The target is a GIY-YIG nuclease family protein from Flavobacteriaceae, possibly a single domain of it. Its site spans several strands and the helices beside them, and the binder is a nanobody. All structures and outcomes here come from computation, not from experiment.

Target sequence: MPYCYILYSPSKNTYYTGFTQTDLTDRISKHNSGFYDKTYSSYCNDWTLYLSIECNDVNQAIKIEKHIKRMKSKVYITNLKKYPEMVDKLLDL

Starting nanobody: QVQLVESGGGLVQVGGSLRLSCVVSGSISPNFVEGWYRQAPGKRREMVADIDSFGGKFYAGSVKGRFTISRDNAKKTSYLQMNNVKPEDTGVYYCRLVEIKTYWGQGTQVTVSS

Here is the predicted structure of the unmutated complex.
Amino acid sequence: MPYCYILYSPSKNTYYTGFTQTDLTDRISKHNSGFYDKTYSSYCNDWTLYLSIECNDVNQAIKIEKHIKRMKSKVYITNLKKYPEMVDKLLDL
Amino acid sequence: QVQLVESGGGLVQVGGSLRLSCVVSGSISPNFVEGWYRQAPGKRREMVADIDSFGGKFYAGSVKGRFTISRDNAKKTSYLQMNNVKPEDTGVYYCRLVEIKTYWGQGTQVTVSS
Repeated sequence: MPYCYILYSPSKNTYYTGFTQTDLTDRISKHNSGFYDKTYSSYCNDWTLYLSIECNDVNQAIKIEKHIKRMKSKVYITNLKKYPEMVDKLLDL
Repeated sequence: QVQLVESGGGLVQVGGSLRLSCVVSGSISPNFVEGWYRQAPGKRREMVADIDSFGGKFYAGSVKGRFTISRDNAKKTSYLQMNNVKPEDTGVYYCRLVEIKTYWGQGTQVTVSS
């Protein structure tokens, strides 16, 4: 059950994109606790779920995660939540 | 199995108010985002507002200051308070829950009349 997920930090007003095949709740807790030391996410401790994209397989989750990261755009990320049709198009990659 | 049931839609006059409710049944992850989306005829479905499990809120620019989203966690119910409604607020309003999966309600019609 792979996912591409986007987290939001209210304190830093920033986003983090990742993927997982495991429990998303546990993954968010690990990001907030600093478990992934020296990662970009380790400077925030208030990550909240922004968006989750259920993928058909791990290769799709990785492809979508890389696409979102490549855009380097807060506007693109907010539009993914604003317009569900955009997520549907990503699942067609 | 998670199910979402919207209620509270209907006819409302320009400048009036309406309150939508969405009840979630079933077990959900403690990390979720619950929101309201709308679709006007000939337009794509778009976000109106959402609220995360910690009470963080986002609003579309077109409704900011007029609409308020809230959630009663004990009742597993979200509310969209629509104030000072405009003709462009007409559409089908959908409740959405994102956690492990994405769930949609069946939609409730809101019609703003002059």

Numbering runs sequentially along each chain, not by an antibody scheme, and mutations are always in the binder. At the outset, CDR1 reaches the target's helical Thr25 and Ile28, CDR2 and CDR3 lie along its strands, and the framework meets its stretch from Lys81 to Pro84. Each design is compared with the parent sequence, meaning the best so far.

Binder Phe54 rests on target Thr48, and the backbone of binder Glu99 hydrogen-bonds to target Ser52. What do F54S and E99I do?

Prediction: The design ranks lower. Both new residues only graze the target, and the bond to target Ser52 shifts to binder Ile100. Serine is probably too small to replace the ring's packing, though either mutation could be responsible.

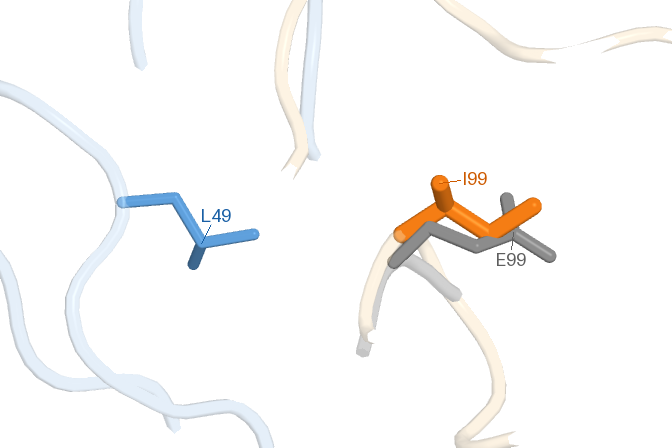
E99I near target Leu49, with the old side chain gray, the new one orange and target residues blue. Dashes in these pictures mark polar contacts in a single prediction; a bond that most other predictions lack is treated as absent in the text.

Next to Glu99 and its backbone bond, binder Ile100 packs against target Tyr3. How do E99Y and I100T fare?

Prediction: They fall far behind, with no reliable pose. Polar threonine may cover the tyrosine poorly, or the added ring may disturb CDR3.

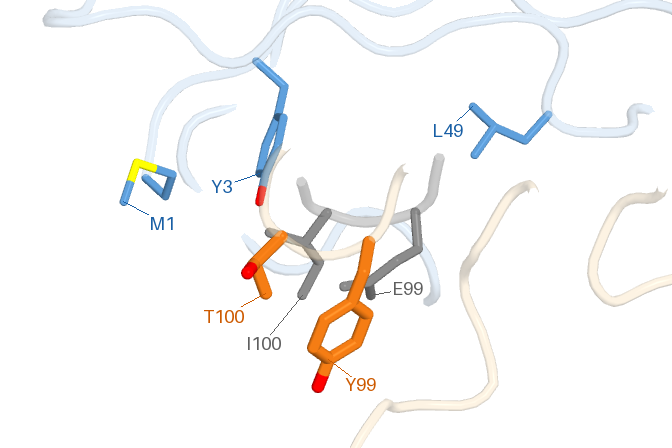
I100T and E99Y with target Met1, Tyr3 and Leu49.

Binder Ser29 hydrogen-bonds to target Thr25, and binder Lys101 lies against target Glu54. What follows from S29Y and K101Y?

Prediction: The pair badly underperforms in silico, leaving the pose uncertain. Plausibly, position 29 has little room, or the acidic patch misses its positive neighbor.

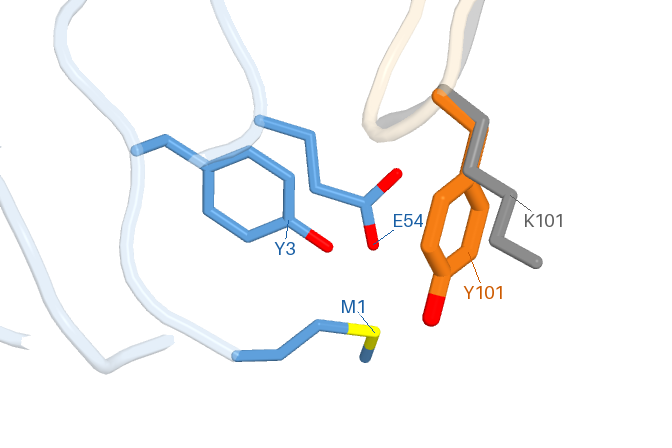
K101Y overlaid on the parent's pose, with target Met1, Tyr3 and Glu54.

In CDR2, Asp52 touches target Thr48, while Lys57 has no lasting contact. What about D52L with K57I?

Prediction: This design ranks far higher and becomes the parent sequence. Binder Leu52 packs against target Tyr8, Thr48 and Tyr50, while Ile57 stays off the target. A greasy side chain likely suits these rings better than a carboxylate, although neither mutation is tested alone. Binder Arg96 now sits near the like-charged target Lys81.

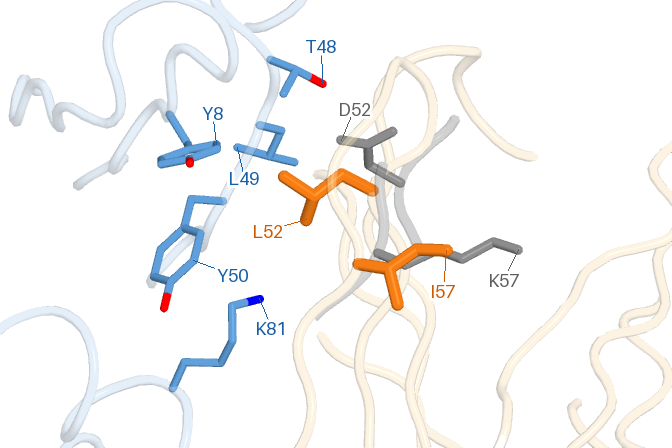
D52L and K57I with target Tyr8, Thr48, Leu49, Tyr50 and Lys81.

Binder Phe32 grazes target Leu49, and binder Ile100 now both packs on target Tyr3 and bonds through its backbone to target Ser52. How do F32L and I100L compare?

Prediction: They come out behind. Leu100 keeps those contacts and Leu32 has no steady partner. Elsewhere, binder Ser29, Val33 and Leu52 lose contacts while Phe54 gains some, suggesting a small, unhelpful shift of the loops.

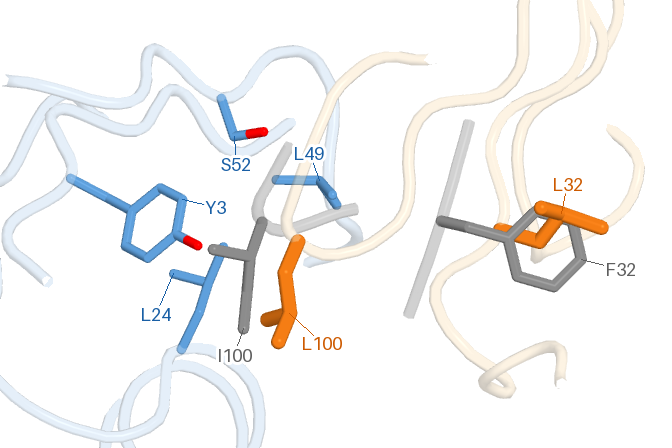
I100L and F32L with target Tyr3, Leu24, Leu49 and Ser52.

Binder Ser53 brushes target Thr48, and binder Phe58 sits against target Tyr8 and Tyr50. What happens with S53Y and F58Y?

Prediction: The ranking drops sharply, and no dependable pose emerges. A ring at 53 may crowd the interface, or the extra hydroxyl at 58 may fit poorly among the aromatics.

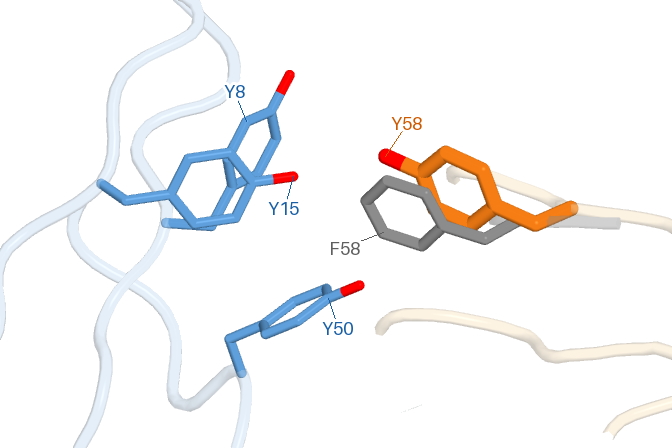
F58Y with target Tyr8, Tyr15 and Tyr50.

Binder Val33 packs against target Leu49 and Tyr50, beside the lightly engaged Phe32. Where do F32Y and V33W land?

Prediction: The design ranks about level, and the parent sequence stays. Tyr32 makes no steady contact, but Trp33 reaches target Tyr8, Tyr50 and Lys81 and hydrogen-bonds to the target's Leu49 backbone. Contacts lost by binder Ser29, Asn31 and Leu52 may cancel those gains.

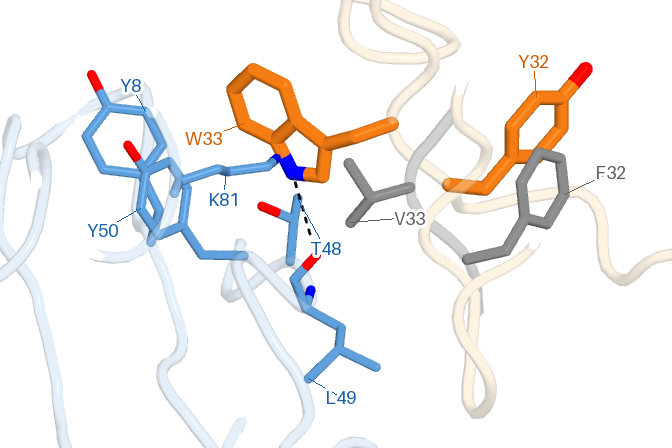
V33W and F32Y with target Tyr8, Thr48, Leu49, Tyr50 and Lys81.

Binder Asn31 hydrogen-bonds to target Thr25 and touches Ile28, while binder Val98 rests on target Ser52. What comes of N31L and V98Y?

Prediction: The design underperforms in silico. Leu31 only packs on target Thr25. Tyr98 spreads over target Leu49 to Leu51, hydrogen-bonding to the target's Tyr50 backbone and Lys81. Binder Ser29, Val33 and Leu52 lose contacts, so the new ring may be displacing its neighbors.

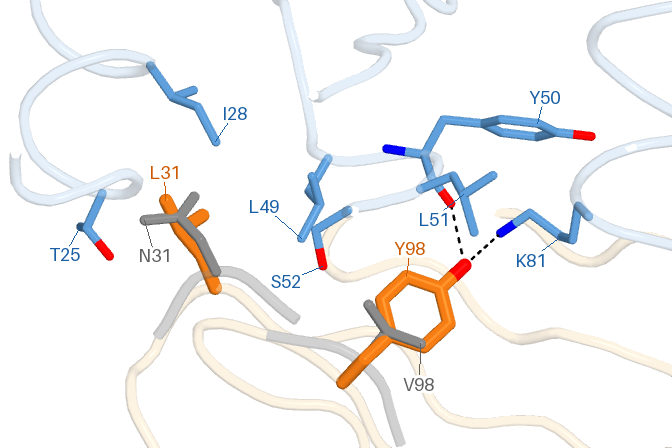
V98Y and N31L with target Thr25, Ile28, Leu49 to Ser52, and Lys81.

Binder Asp50 forms a salt bridge with target Lys81. What if D50S accompanies N31L, which again replaces the asparagine at target Thr25 and Ile28?

Prediction: This one ranks far lower. Leu31 packs on both helix residues, and binder Ser50 hydrogen-bonds to the lysine. A neutral hydroxyl is probably a poor substitute for the charge pair.

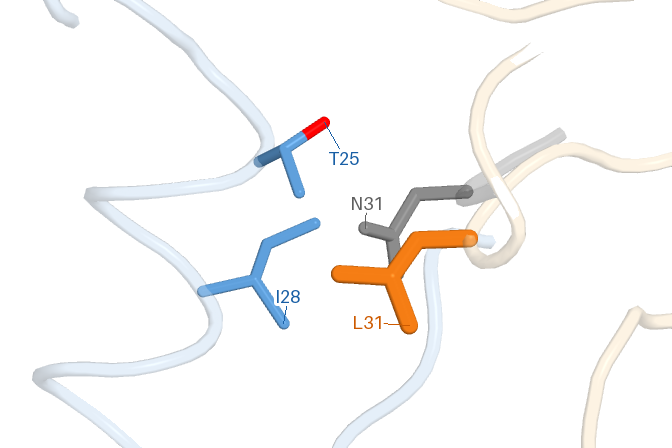
N31L with target Thr25 and Ile28.

Binder Gly55 grazes target Pro10 and Thr48, and Glu99 has its backbone bond to target Ser52. How do G55E and E99T do?

Prediction: They finish well behind. Glu55 finds no steady partner, Thr99 loses the bond, and binder Ser29, Leu52 and Val98 shed contacts. Removing a flexible glycine or adding a branched threonine may reshape a loop.

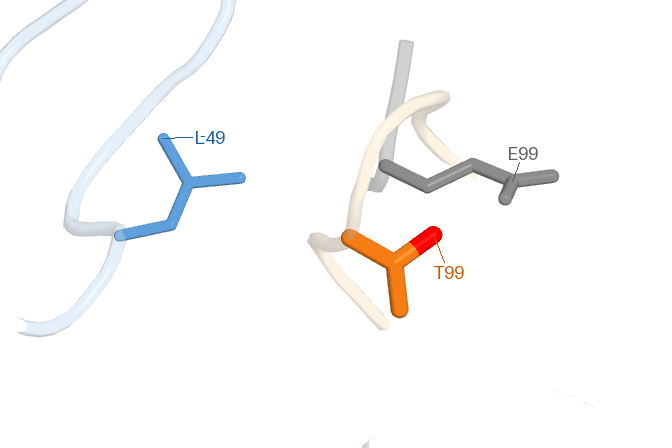
E99T near target Leu49.

Both Asp50 and Arg96 of the binder lie by target Lys81, one attracted and one repelled. What is the effect of D50E and R96E?

Prediction: The design ranks much lower, without a credible pose. The charges look complementary, but the longer acid may misplace the salt bridge, or Arg96 may support the nanobody's own structure.

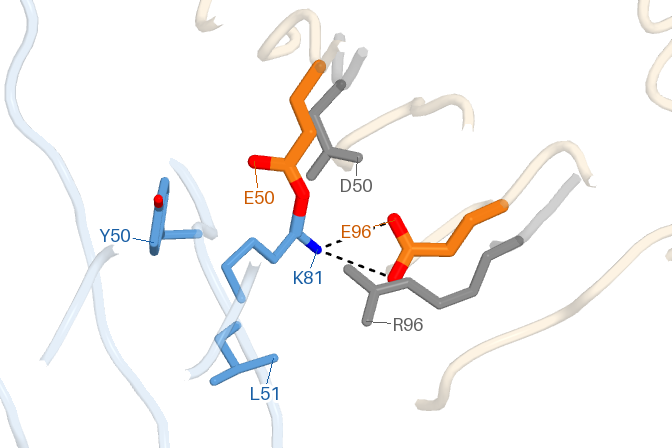
D50E and R96E with target Tyr50, Leu51 and Lys81.

Consider F32G, at the light contact with target Leu49, and D50R, at the salt bridge to target Lys81. How does this pair rank?

Prediction: Far lower, and its placement is unresolved. Arginine would likely repel the lysine, while glycine may loosen CDR1.

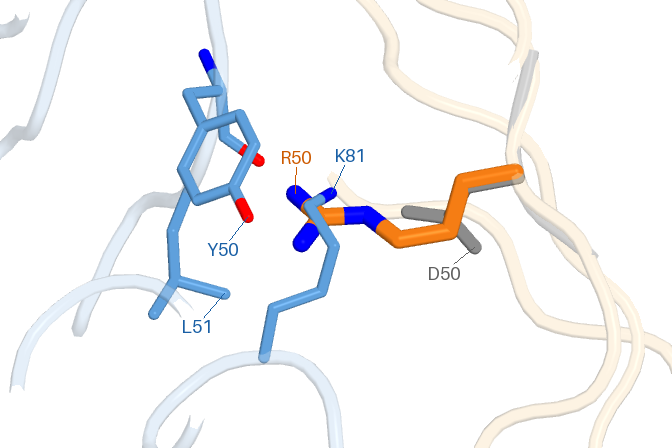
D50R overlaid on the parent's pose, with target Tyr50, Leu51 and Lys81.

S29T alters the hydrogen-bond partner of target Thr25, and D50L the partner of target Lys81. What results?

Prediction: The design underperforms heavily in silico and has no trustworthy pose. Leucine cannot pair with a charge, consistent with a need for aspartate here, though Thr29 may share the blame.

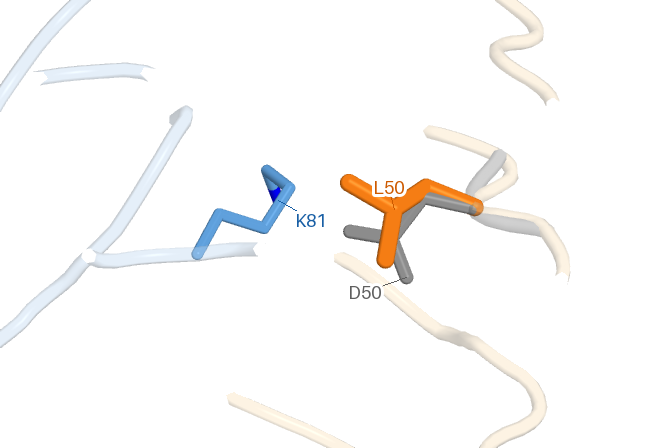
D50L overlaid on the parent's pose, with target Lys81.

Binder Phe32 and Thr102 only skim target Leu49 and Ser52, respectively. What do F32I and T102P bring?

Prediction: They come out far behind. Ile32 has no steady contact and Pro102 still skims the target, while binder Ser29, Leu52 and Phe58 lose contacts. The mutated positions may matter mainly for loop shape.

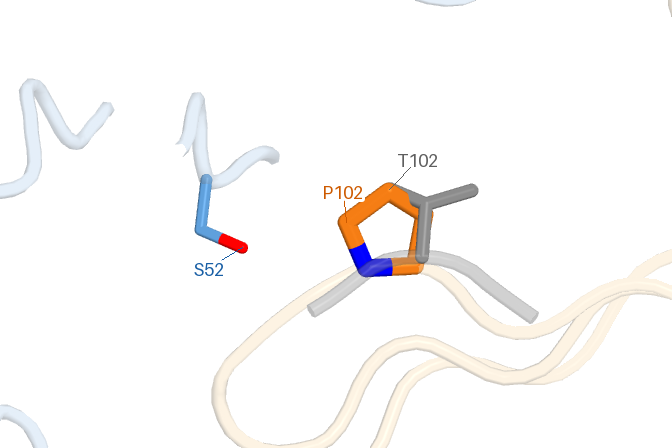
T102P near target Ser52.

Binder Ile100 touches target Tyr3 and Ser52, and binder Lys101 lies against target Glu54. What about I100P and K101R?

Prediction: The design outperforms the parent sequence in silico, and both mutations carry forward. Pro100 keeps the packing and backbone bond and adds target Leu24, while Arg101 forms a salt bridge with target Glu54. Proline may steady the loop as arginine improves the charge pairing, but their shares are unknown.

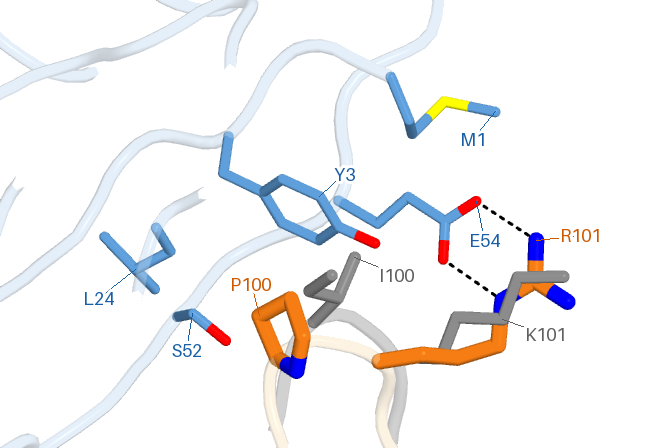
I100P and K101R with target Met1, Tyr3, Leu24, Ser52 and Glu54.

Binder Phe58 covers target Tyr8 and Tyr50, and binder Arg96 remains near target Lys81. How do F58R and R96N fare?

Prediction: They rank far lower, with no convincing pose. Any relief of repulsion seems outweighed, perhaps by lost aromatic packing or a structural role for Arg96.

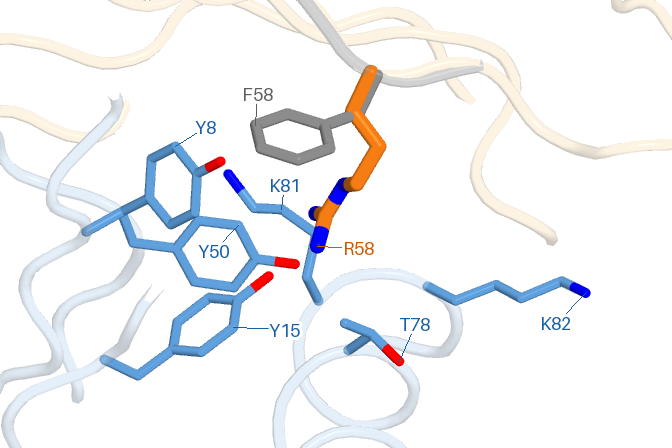
F58R overlaid on the parent's pose, with target Tyr8, Tyr15, Tyr50, Thr78, Lys81 and Lys82.

Binder Ser29 bonds to target Thr25, and binder Ser53 brushes target Thr48. What follows from S29N and S53V?

Prediction: The design falls far behind. Asn29 preserves the hydrogen bond and Val53 loses only a faint touch, so the contacts do not explain the drop.

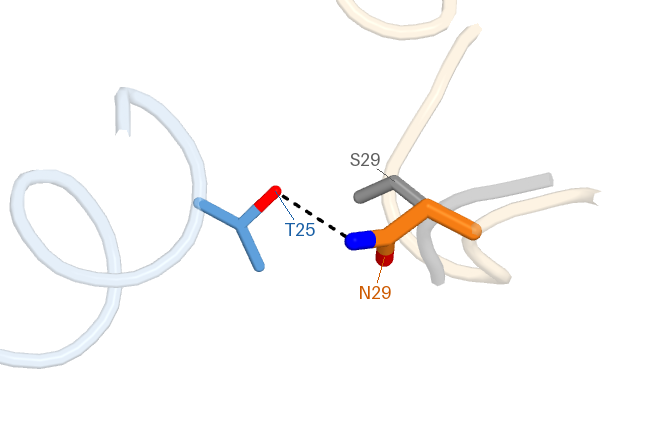
S29N near target Thr25.

Binder Asn31 now just packs on target Ile28, and binder Val33 on target Leu49 and Tyr50. What do N31Y and V33S do?

Prediction: They come out ahead, giving a new parent sequence. Tyr31 lies across target Thr25 and Ile28 and hydrogen-bonds to target Asn32. Ser33 trades its packing for a hydrogen bond to target Lys81, and binder Ser53 gains one to target Thr48. Tyrosine's broad ring and polar tip plausibly suit this helix, though Ser33 may contribute too.

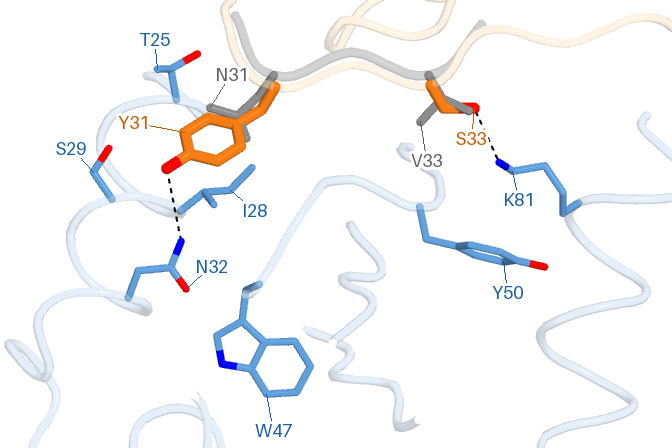
N31Y and V33S with target Thr25, Ile28, Ser29, Asn32, Trp47, Tyr50 and Lys81.

Binder Glu34 has no steady contact, and binder Glu99 now only grazes target Leu49. How do E34M and E99Q compare?

Prediction: The design ranks lower. Neither new residue engages the target, and the hydrogen bonds from binder Tyr31 and Ser33 disappear. The glutamates may help position the loops indirectly.

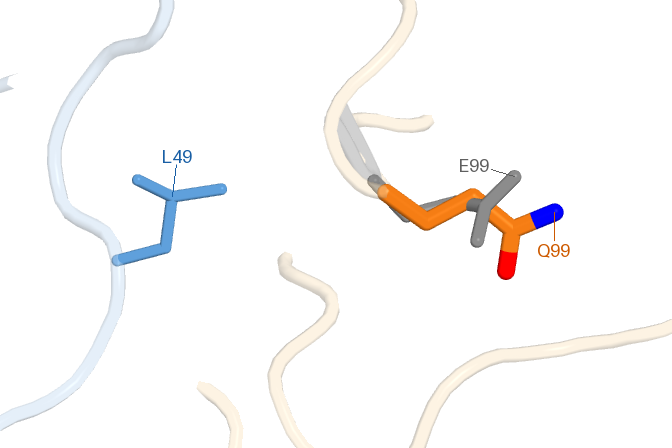
E99Q near target Leu49.

The best design carries N31Y, V33S, D52L, K57I, I100P and K101R. It ranks far higher than the start, with a confidently modelled interface.

Final nanobody: QVQLVESGGGLVQVGGSLRLSCVVSGSISPYFSEGWYRQAPGKRREMVADILSFGGIFYAGSVKGRFTISRDNAKKTSYLQMNNVKPEDTGVYYCRLVEPRTYWGQGTQVTVSS

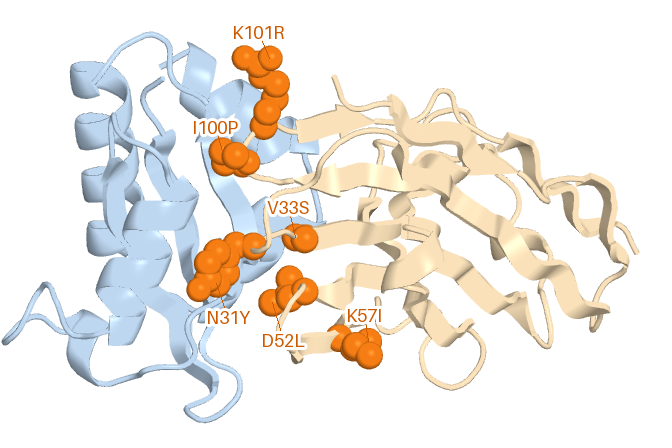
The final complex, target pale blue and binder pale orange, with side chains that differ from the start as orange spheres.

What, then, does this target want? The predictions favor hydrophobic cover for its Tyr8 and Tyr50, supplied by binder Leu52 and Phe58, with Phe54 over target Thr48. They favor opposite charges at its exposed charges: a short acid, Asp50, for target Lys81, and Arg101 for target Glu54. Binder Pro100 suits target Tyr3 and Leu24. In CDR1, the preferred combination is a small polar Ser29 and an aromatic Tyr31 on the helix, with Ser33 reaching target Lys81. Framework Tyr37, Arg44, Glu46, Met47 and Trp104 meet target Lys81 to Pro84, though they are never varied.

The predictions argue against replacing binder Ser29, Asp50, Ser53, Phe58, Arg96 or Glu99, since every design that does so ranks lower. Because mutations come in pairs, these are leads rather than isolated effects. Extra bulk at binder positions 33 and 98 also brings no predicted advantage in these designs, where new contacts arrive as existing ones are lost.